Shaping a minibinder for the AP complex sigma subunit

The target is the sigma subunit of an amniote AP complex, one of the adaptors that sort cargo in membrane traffic. The site spans a helical stretch, a nearby strand and adjoining loops, and the binder is a 63-residue helical miniprotein.

Target: MIHFILLFSRQGKLRLQKWYITLPDKERKKITREIVQIILSRGHRTSSFVDWKELKLVYKRYASLYFCCAIENQDNELLTLEIVHRYVELLDKYFGNVCELDIIFNFEKAYFILDEFIIGGEIQETSKKIAVKAIEDSDMLQEEL

Starting binder: SVASEFRKYLSRSLDLKKRGISEEMVRDNPEILLDYLKDQVTDPAEIVELDRLYEEFLKEISQ

Here is the predicted structure of the unmutated complex.
């Protein structure tokens, strides 16, 4: 099960968060600060995988953003990294060369795209075409305006 | 103005809550934008207005 997903800048500023476990806001903020510090302190040539407490962190940098996904030890970290790649690829297709401002100003689209890959902490089977079409159908105002 | 754009964003976030988007997502993301905007703005009067708008928003979503 995926516990949470964090998107943050190179400067450690949170840009998006999704929690699949229930935690108090203070604990989520404490965890976020700790994870960001750990990932940003690592060198450029370290692996995309970090053990943290009882979890594994799967992370990758894409241009100005870090993507981090926290999974349980029995979960497939390579599959998780592939899902992160596919999510970023779909964001790129939707926004046209996605940047942090696209995420900040259009968080509902970013969450909707994420839900095509992950529901309740479980990875879903989706194609890029199906996910993009679902987003376009739910956002009819952009096509009609 | 930066404050005018933030007001529009907050209004849209309230509309998303009415359409069933999770309260957690509607609560978390305006804070992210507020932090970004406060880093960009140098006018203290505009910073005060941004904070006021955000506090008003928090009262509205807590109802």
């Amino acid at each position: 099960m995926i516990h949470f997903i964090l998107l943050f800048s190179r400067q450690g500023k949170l840009r998006l968060q999704k929690w699949y476990i229930t935690l108090p806001d203070k604990e989520r903020k404490k965890i976020t600060r700790e994870i960001v510090q750990i990932i940003l302190s690592r060198g450029h040539r370290t692996s995309s995988f970090v053990d943290w407490k009882e979890l594994k962190l799967v992370y990758k940098r894409y241009a100005s953003l870090y993507f981090c996904c926290a999974i349980e030890n029995q979960d497939n970290e390579l599959l998780t990294l592939e899902i992160v790649h596919r999510y970023v690829e779909l964001l790129d297709k939707y926004f046209g060369n996605v940047c942090e401002l696209d995420i900040i100003f259009n968080f509902e689209k970013a969450y909707f795209i994420l839900d095509e890959f992950i529901i309740g902490g479980e990875i879903q089977e989706t194609s890029k075409k199906i996910a993009v079409k679902a987003i376009e159908d739910s956002d009819m105002l952009q096509e009609e305006l | 103005s930066v404050a005018s754009e933030f007001r529009k964003y907050l209004s849209r976030s309230l509309d998303l809550k009415k359409r069933g988007i999770s309260e957690e997502m509607v609560r978390d993301n305006p804070e992210i934008l507020l932090d970004y905007l406060k880093d960009q703005v140098t006018d203290p009067a505009e910073i005060v207005e941004l904070d006021r708008l955000y506090e008003e928003f928090l009262k509205e979503i807590s109802q």

Every structure and effect on binding described here comes from computation, not experiment. Each variant is compared with the parent sequence, the best design up to that point. Swaps always refer to the binder.

Q: If we introduce E24Q, M25D and L33K, should we expect the binder to improve?

A: No, expect a large decline. In the parent, E24 forms a salt bridge with target R28, M25 rests on target Y111, and L33 lies against target I104 and F105. The variant has no reliable pose, but putting charges on two hydrophobic contacts is a plausible cause.

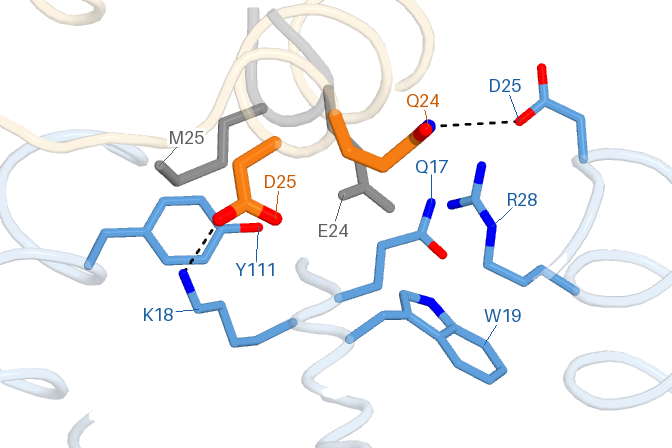
M25D and E24Q near target D25, R28 and Y111, with old side chains gray, new ones orange and target residues blue. In every panel, a dashed line is a polar contact in that particular model; only those that persist from model to model count as bonds in the text.

Q: Does the E24S, D28Y, L33K variant weaken or strengthen association with the target?

A: It is predicted to weaken it. Binder E24 and D28 both pair with target R28, and neither replacement carries a charge. Lysine again displaces the hydrophobic L33. The model cannot place this variant with confidence, and the swaps' effects cannot be separated.

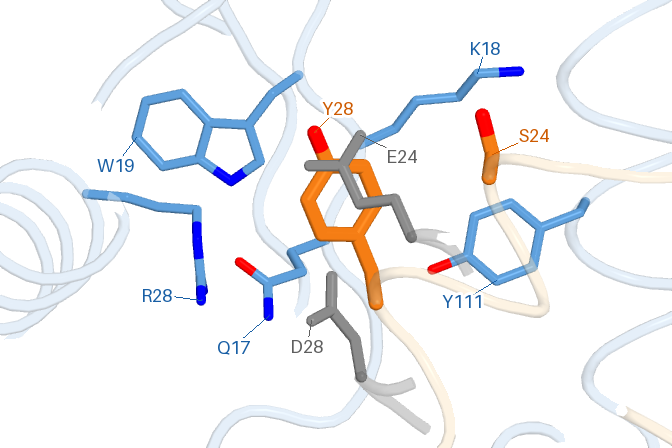
D28Y and E24S near target Q17, R28 and Y111.

Q: Are Y9V, L16Y and N29V worth making?

A: Probably not; binding is predicted to fall. All three original residues touch target F107, and N29 also hydrogen-bonds to target Y111, which valine's side chain cannot do. Reshaping so much around one ring may spoil the fit, though there is no dependable pose to check.

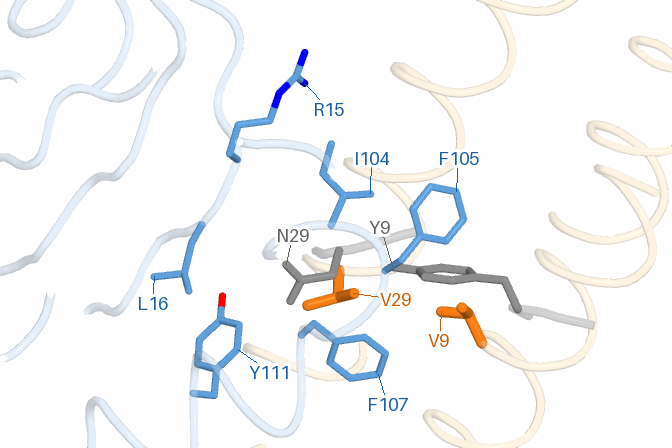
N29V and Y9V near target F105, F107 and Y111.

Q: How does R12M affect recognition of the target?

A: Predicted recognition suffers. On the binder's first helix, R12 hydrogen-bonds to the backbone of target F105 and forms a salt bridge with target E108. The variant's pose is uncertain, but methionine offers neither a charge nor a side-chain hydrogen-bond donor, which likely explains the loss.

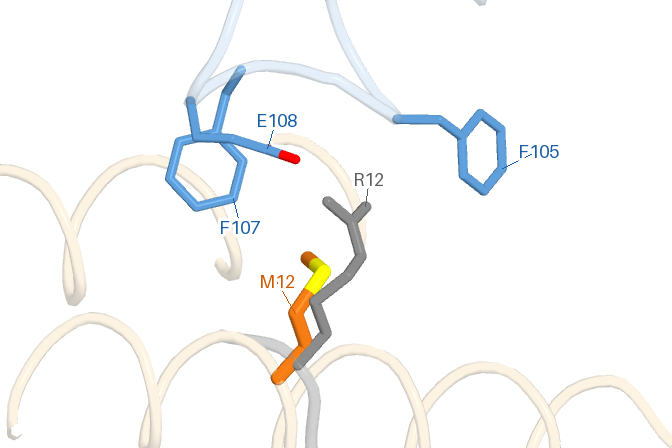
R12M beside target F105, F107 and E108.

Q: With Y9F, I21M and E24R, should we expect a better binder?

A: Yes, improvement is expected, and this becomes the parent sequence. F9 keeps the tyrosine's contact with target F107 and adds target F105. In the binder's loop, M21 reaches target F107 and E108, where isoleucine made no lasting contact.

On the second helix, R24 trades a salt bridge with target R28 for one with target D25, though it still lies against the like-charged R28. Binder R27 now pairs with target D25 too. Any of these changes could contribute.

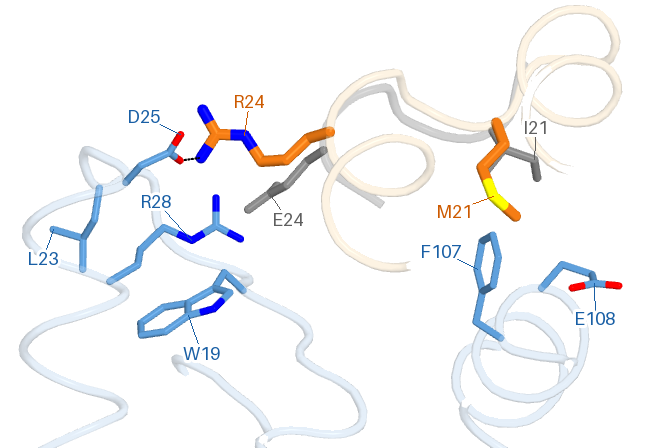
E24R and I21M near target D25, R28, F107 and E108.

Q: Do F9M, S13K and I32D weaken or strengthen the association?

A: They weaken it greatly in the prediction, leaving no trustworthy pose. F9M removes the ring lying on target F105 and F107, S13K brings a charge near target F107, and I32D puts an acid where isoleucine sits against target L14 and R15. Each could disturb hydrophobic packing.

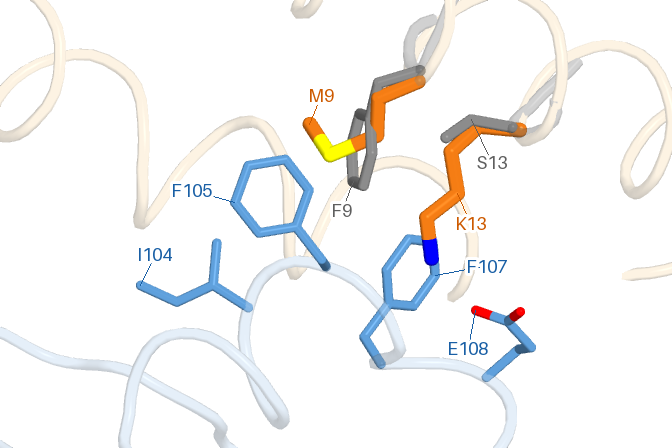
F9M and S13K near target F105, F107 and E108, with the variant laid onto the earlier design's pose.

Q: Is I32R worth a try?

A: Probably not; a steep fall in binding is predicted. Binder I32 nestles against target L14 and R15. The variant cannot be positioned reliably, but a long, positive side chain probably fits badly beside target R15. Since the earlier variant with aspartate also declined, the position may simply need hydrophobic character.

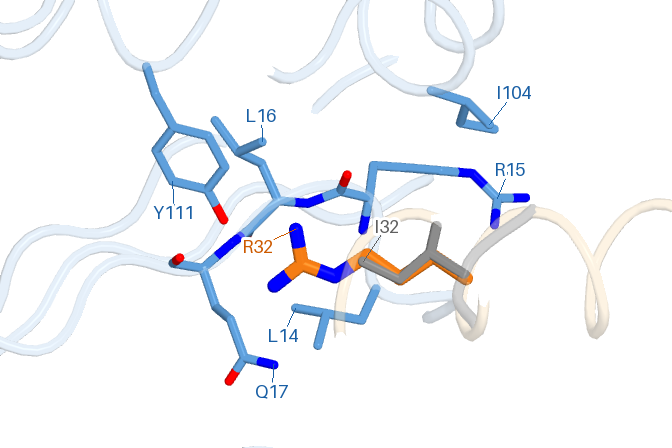
I32R near target L14, R15 and I104, with the variant laid onto the earlier design's pose.

Q: What does F9N do to recognition?

A: Modelled recognition suffers badly. Binder F9 lies against target F105 and F107, while asparagine only grazes them. A small polar side chain apparently cannot replace the broad nonpolar surface that a ring offers these two phenylalanines.

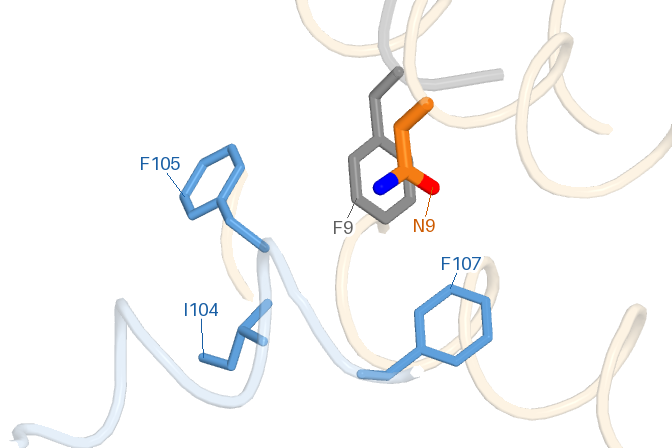
F9N beside target I104, F105 and F107.

Q: If we introduce E5M, should the binder improve?

A: Yes, a gain is expected, and M5 joins the parent sequence. Glutamate at this spot on the first helix has no steady partner on the target, whereas methionine settles against target F105. The flexible, nonpolar side chain probably helps by covering more of that ring.

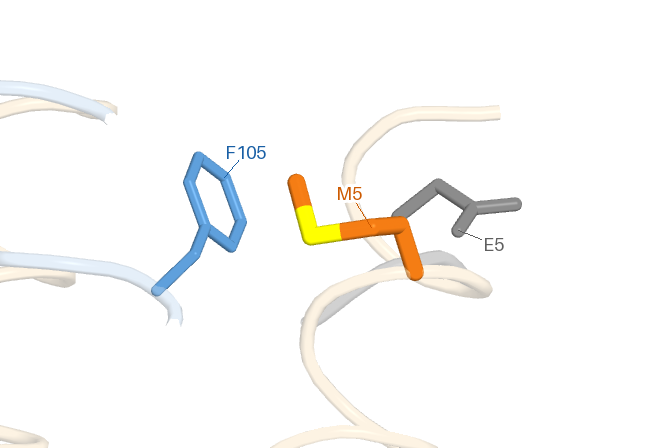
E5M beside target F105.

Q: Does L16E loosen or tighten the binder's hold?

A: It is predicted to loosen it considerably. Binder L16 rests on target F107 and E108. Glutamate loses F107 and brings its negative charge close to E108, while binder I32 loses touch with target L14. Repulsion and lost packing are the likely causes.

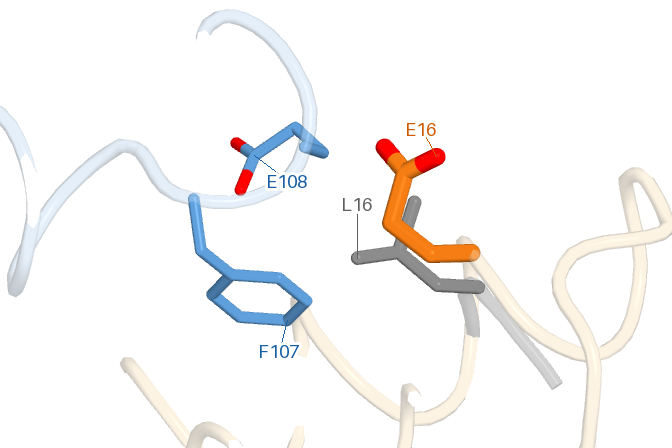
L16E beside target F107 and E108.

Q: What about F9M, L16F and R27V: worth it?

A: Probably not; binding is predicted to drop sharply. The swaps remove the ring against target F105 and F107, add bulk beside target F107 and E108, and give up binder R27's salt bridge with target D25. No convincing pose emerges to show which matters most.

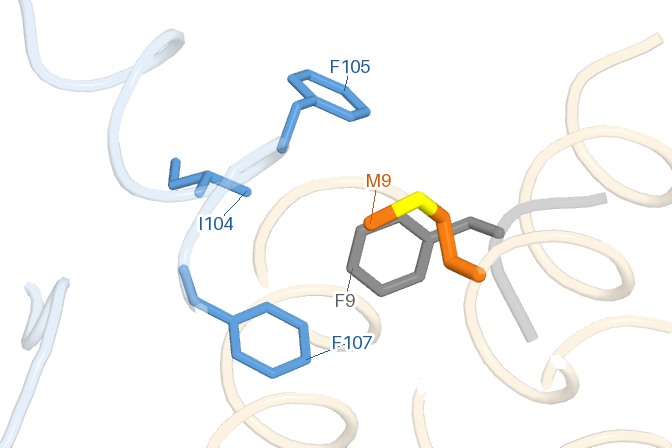
F9M beside target I104, F105 and F107.

Q: How well is the target recognised after L16K, R24Q and I32F?

A: Much less well, by prediction. Binder K16 gains a salt bridge with target E108 but leaves target F107. Q24 hydrogen-bonds to target R28, giving up arginine's links to target D25 and the backbone of target L23. F32 extends along target L14 to Q17 but loses target I104.

Elsewhere, binder M25 takes over from M21 on target F107, and binder N29 parts from target Y111. New contacts, even a salt bridge, need not outweigh those they displace.

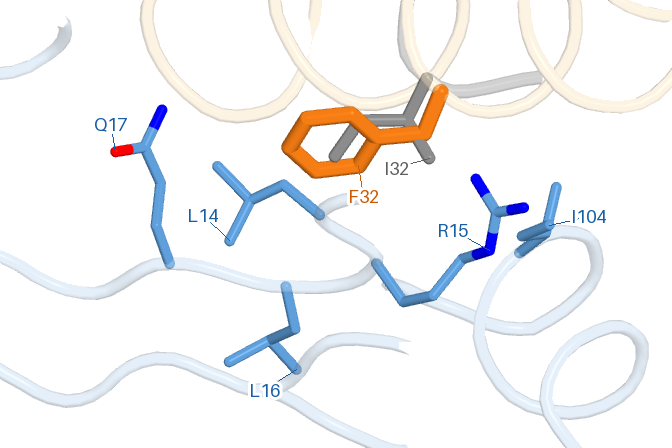
I32F near target L14, R15, L16, Q17 and I104.

Q: Should we expect S11N, S13V and D28E to improve the binder?

A: Yes, improvement is expected, and all three pass into the parent sequence. V13 sits against target F107, which serine only brushed. E28, one carbon longer than aspartate, reaches target Q17 and hydrogen-bonds to it. Position 11 has no steady target contact either way.

Binder M25 also gains target F107, while binder L16 loses it and binder N29 leaves target Y111. V13 and E28 are the likelier contributors, but neither is tested alone.

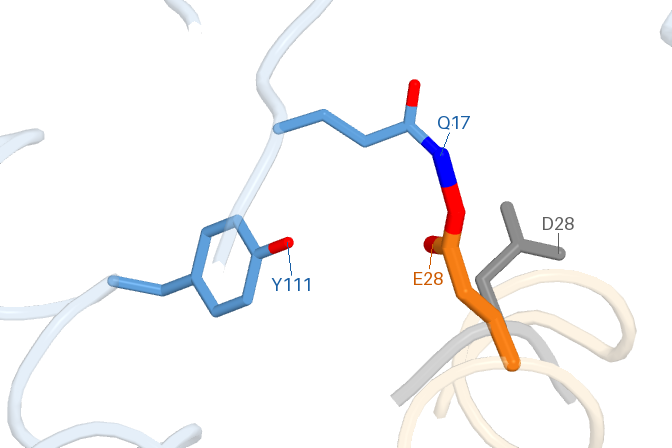
D28E near target Q17 and Y111.

Q: Does the K8V, M25V, K38M variant weaken or strengthen the association?

A: It weakens the modelled association. Binder M25 spans target F107 and Y111, but the shorter valine reaches only F107. Binder M21 also loses that ring, although R12 and L16 gain some packing. Positions 8 and 38 stay clear of the target, so M25V is the natural suspect, though it is not isolated.

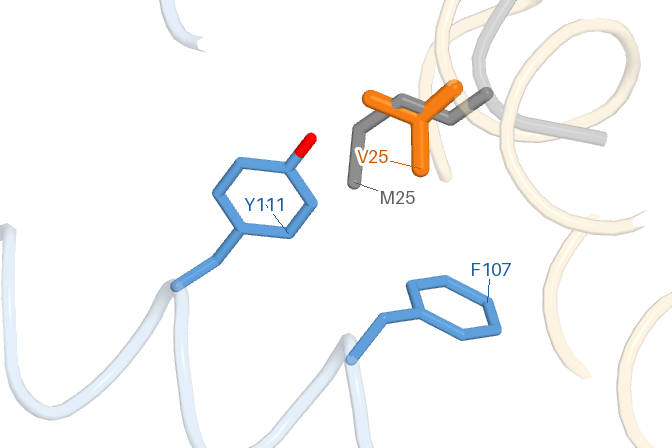
M25V beside target F107 and Y111.

Q: Would F9Y, R12K and N29S pay off?

A: Probably not; a large loss of binding is predicted. Yet each new residue keeps its predecessor's partners: Y9 has target F105 and F107, K12 has the target F105 backbone and E108, and S29 has target F107. Binder L16 replaces M25 on that ring. These contacts do little to explain so large a fall.

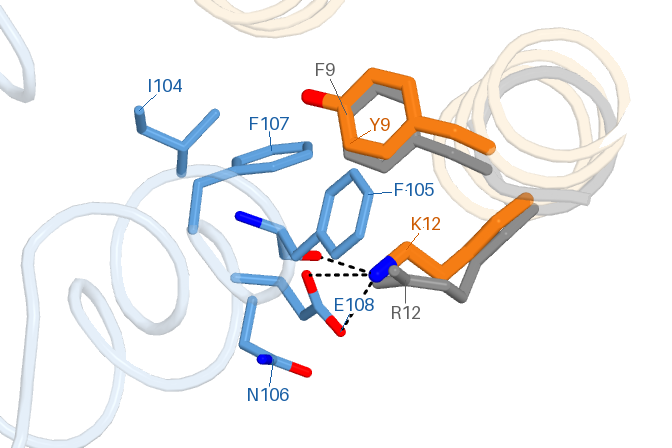
F9Y and R12K near target F105, F107 and E108.

Q: What is the effect of F9Y alone on recognition?

A: Recognition is predicted to suffer. Both rings meet target F105 and F107, so the contacts give no reason, but tyrosine's hydroxyl may be unwelcome in these nonpolar surroundings. The decline is smaller than in the previous variant, suggesting that R12K, N29S or both add a cost.

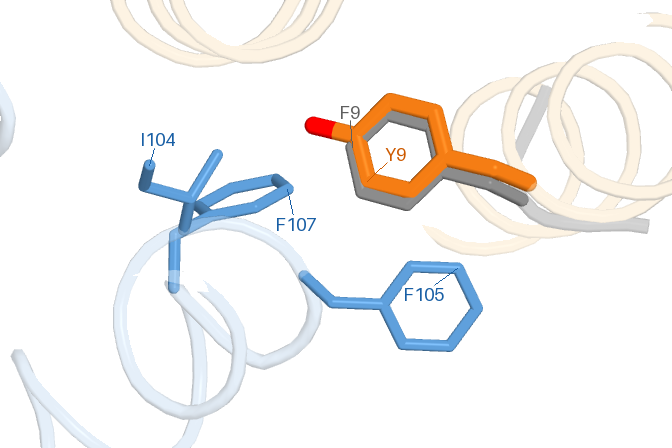
F9Y beside target I104, F105 and F107.

Q: If we introduce I47L, should we expect an improvement?

A: No, expect no meaningful change, and the parent keeps I47. This position is on the binder's third helix, where neither residue makes steady contact with the target. A conservative swap there has little obvious means of affecting binding.

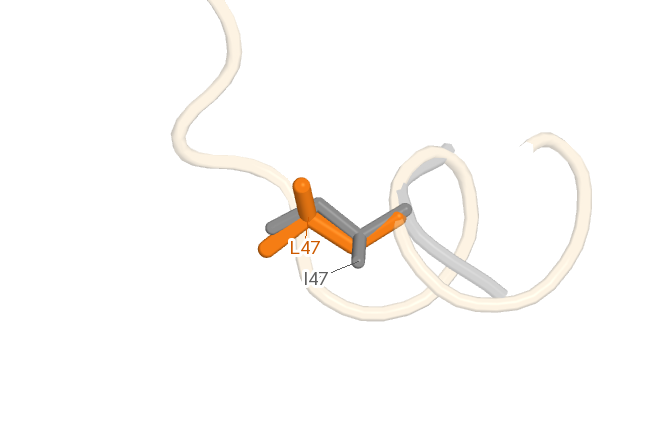
I47L, with no target residue close enough to be drawn.

Q: Do R12M, L16M and Y36L weaken or strengthen the association?

A: They are predicted to weaken it severely. Binder M12 hardly reaches target F105 and loses arginine's hydrogen bond and salt bridge. M16 adds target F107, and L36 keeps tyrosine's partners, target R15, L101 and I104. Binder E28 loses its packing on target Q17 and nears the like-charged target D25. R12M is harmful alone in an earlier parent, so it probably accounts for part of the decline.

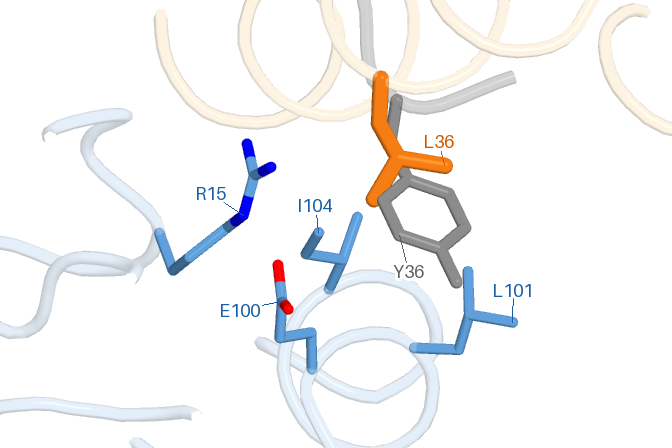
Y36L near target R15, L101 and I104.

The best design overall carries E5M, Y9F, S11N, S13V, I21M, E24R and D28E. It is predicted to bind far better than the starting binder, with a confidently modelled interface.

Final binder: SVASMFRKFLNRVLDLKKRGMSERMVRENPEILLDYLKDQVTDPAEIVELDRLYEEFLKEISQ

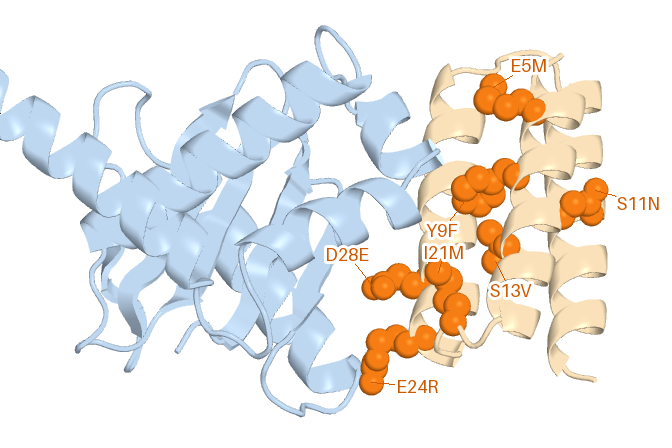
The final complex, with the target pale blue, the binder pale orange and side chains that differ from the start as orange spheres.

For this target, the predictions favor nonpolar cover over its F105 and F107. Single swaps support phenylalanine at binder position 9, over tyrosine or asparagine, and methionine at 5. Binder V13, M21 and M25 complete the cover, with M25 also reaching target Y111, though their support comes from combined swaps. Binder I32, L33 and Y36 continue the packing across target I104 and nearby residues.

Among polar contacts, the predictions favor arginine at binder position 12, which engages both the target F105 backbone and E108. The best design also pairs binder R24 with target D25, binder E28 with target Q17, and binder D35 and D39 with target K13, although none of these is tested alone.

The predictions argue against an acid at binder position 16, where leucine sits beside target E108, and against arginine at 32. Less directly, they discourage other charges at binder positions 25, 32 and 33, and a shorter side chain at 25.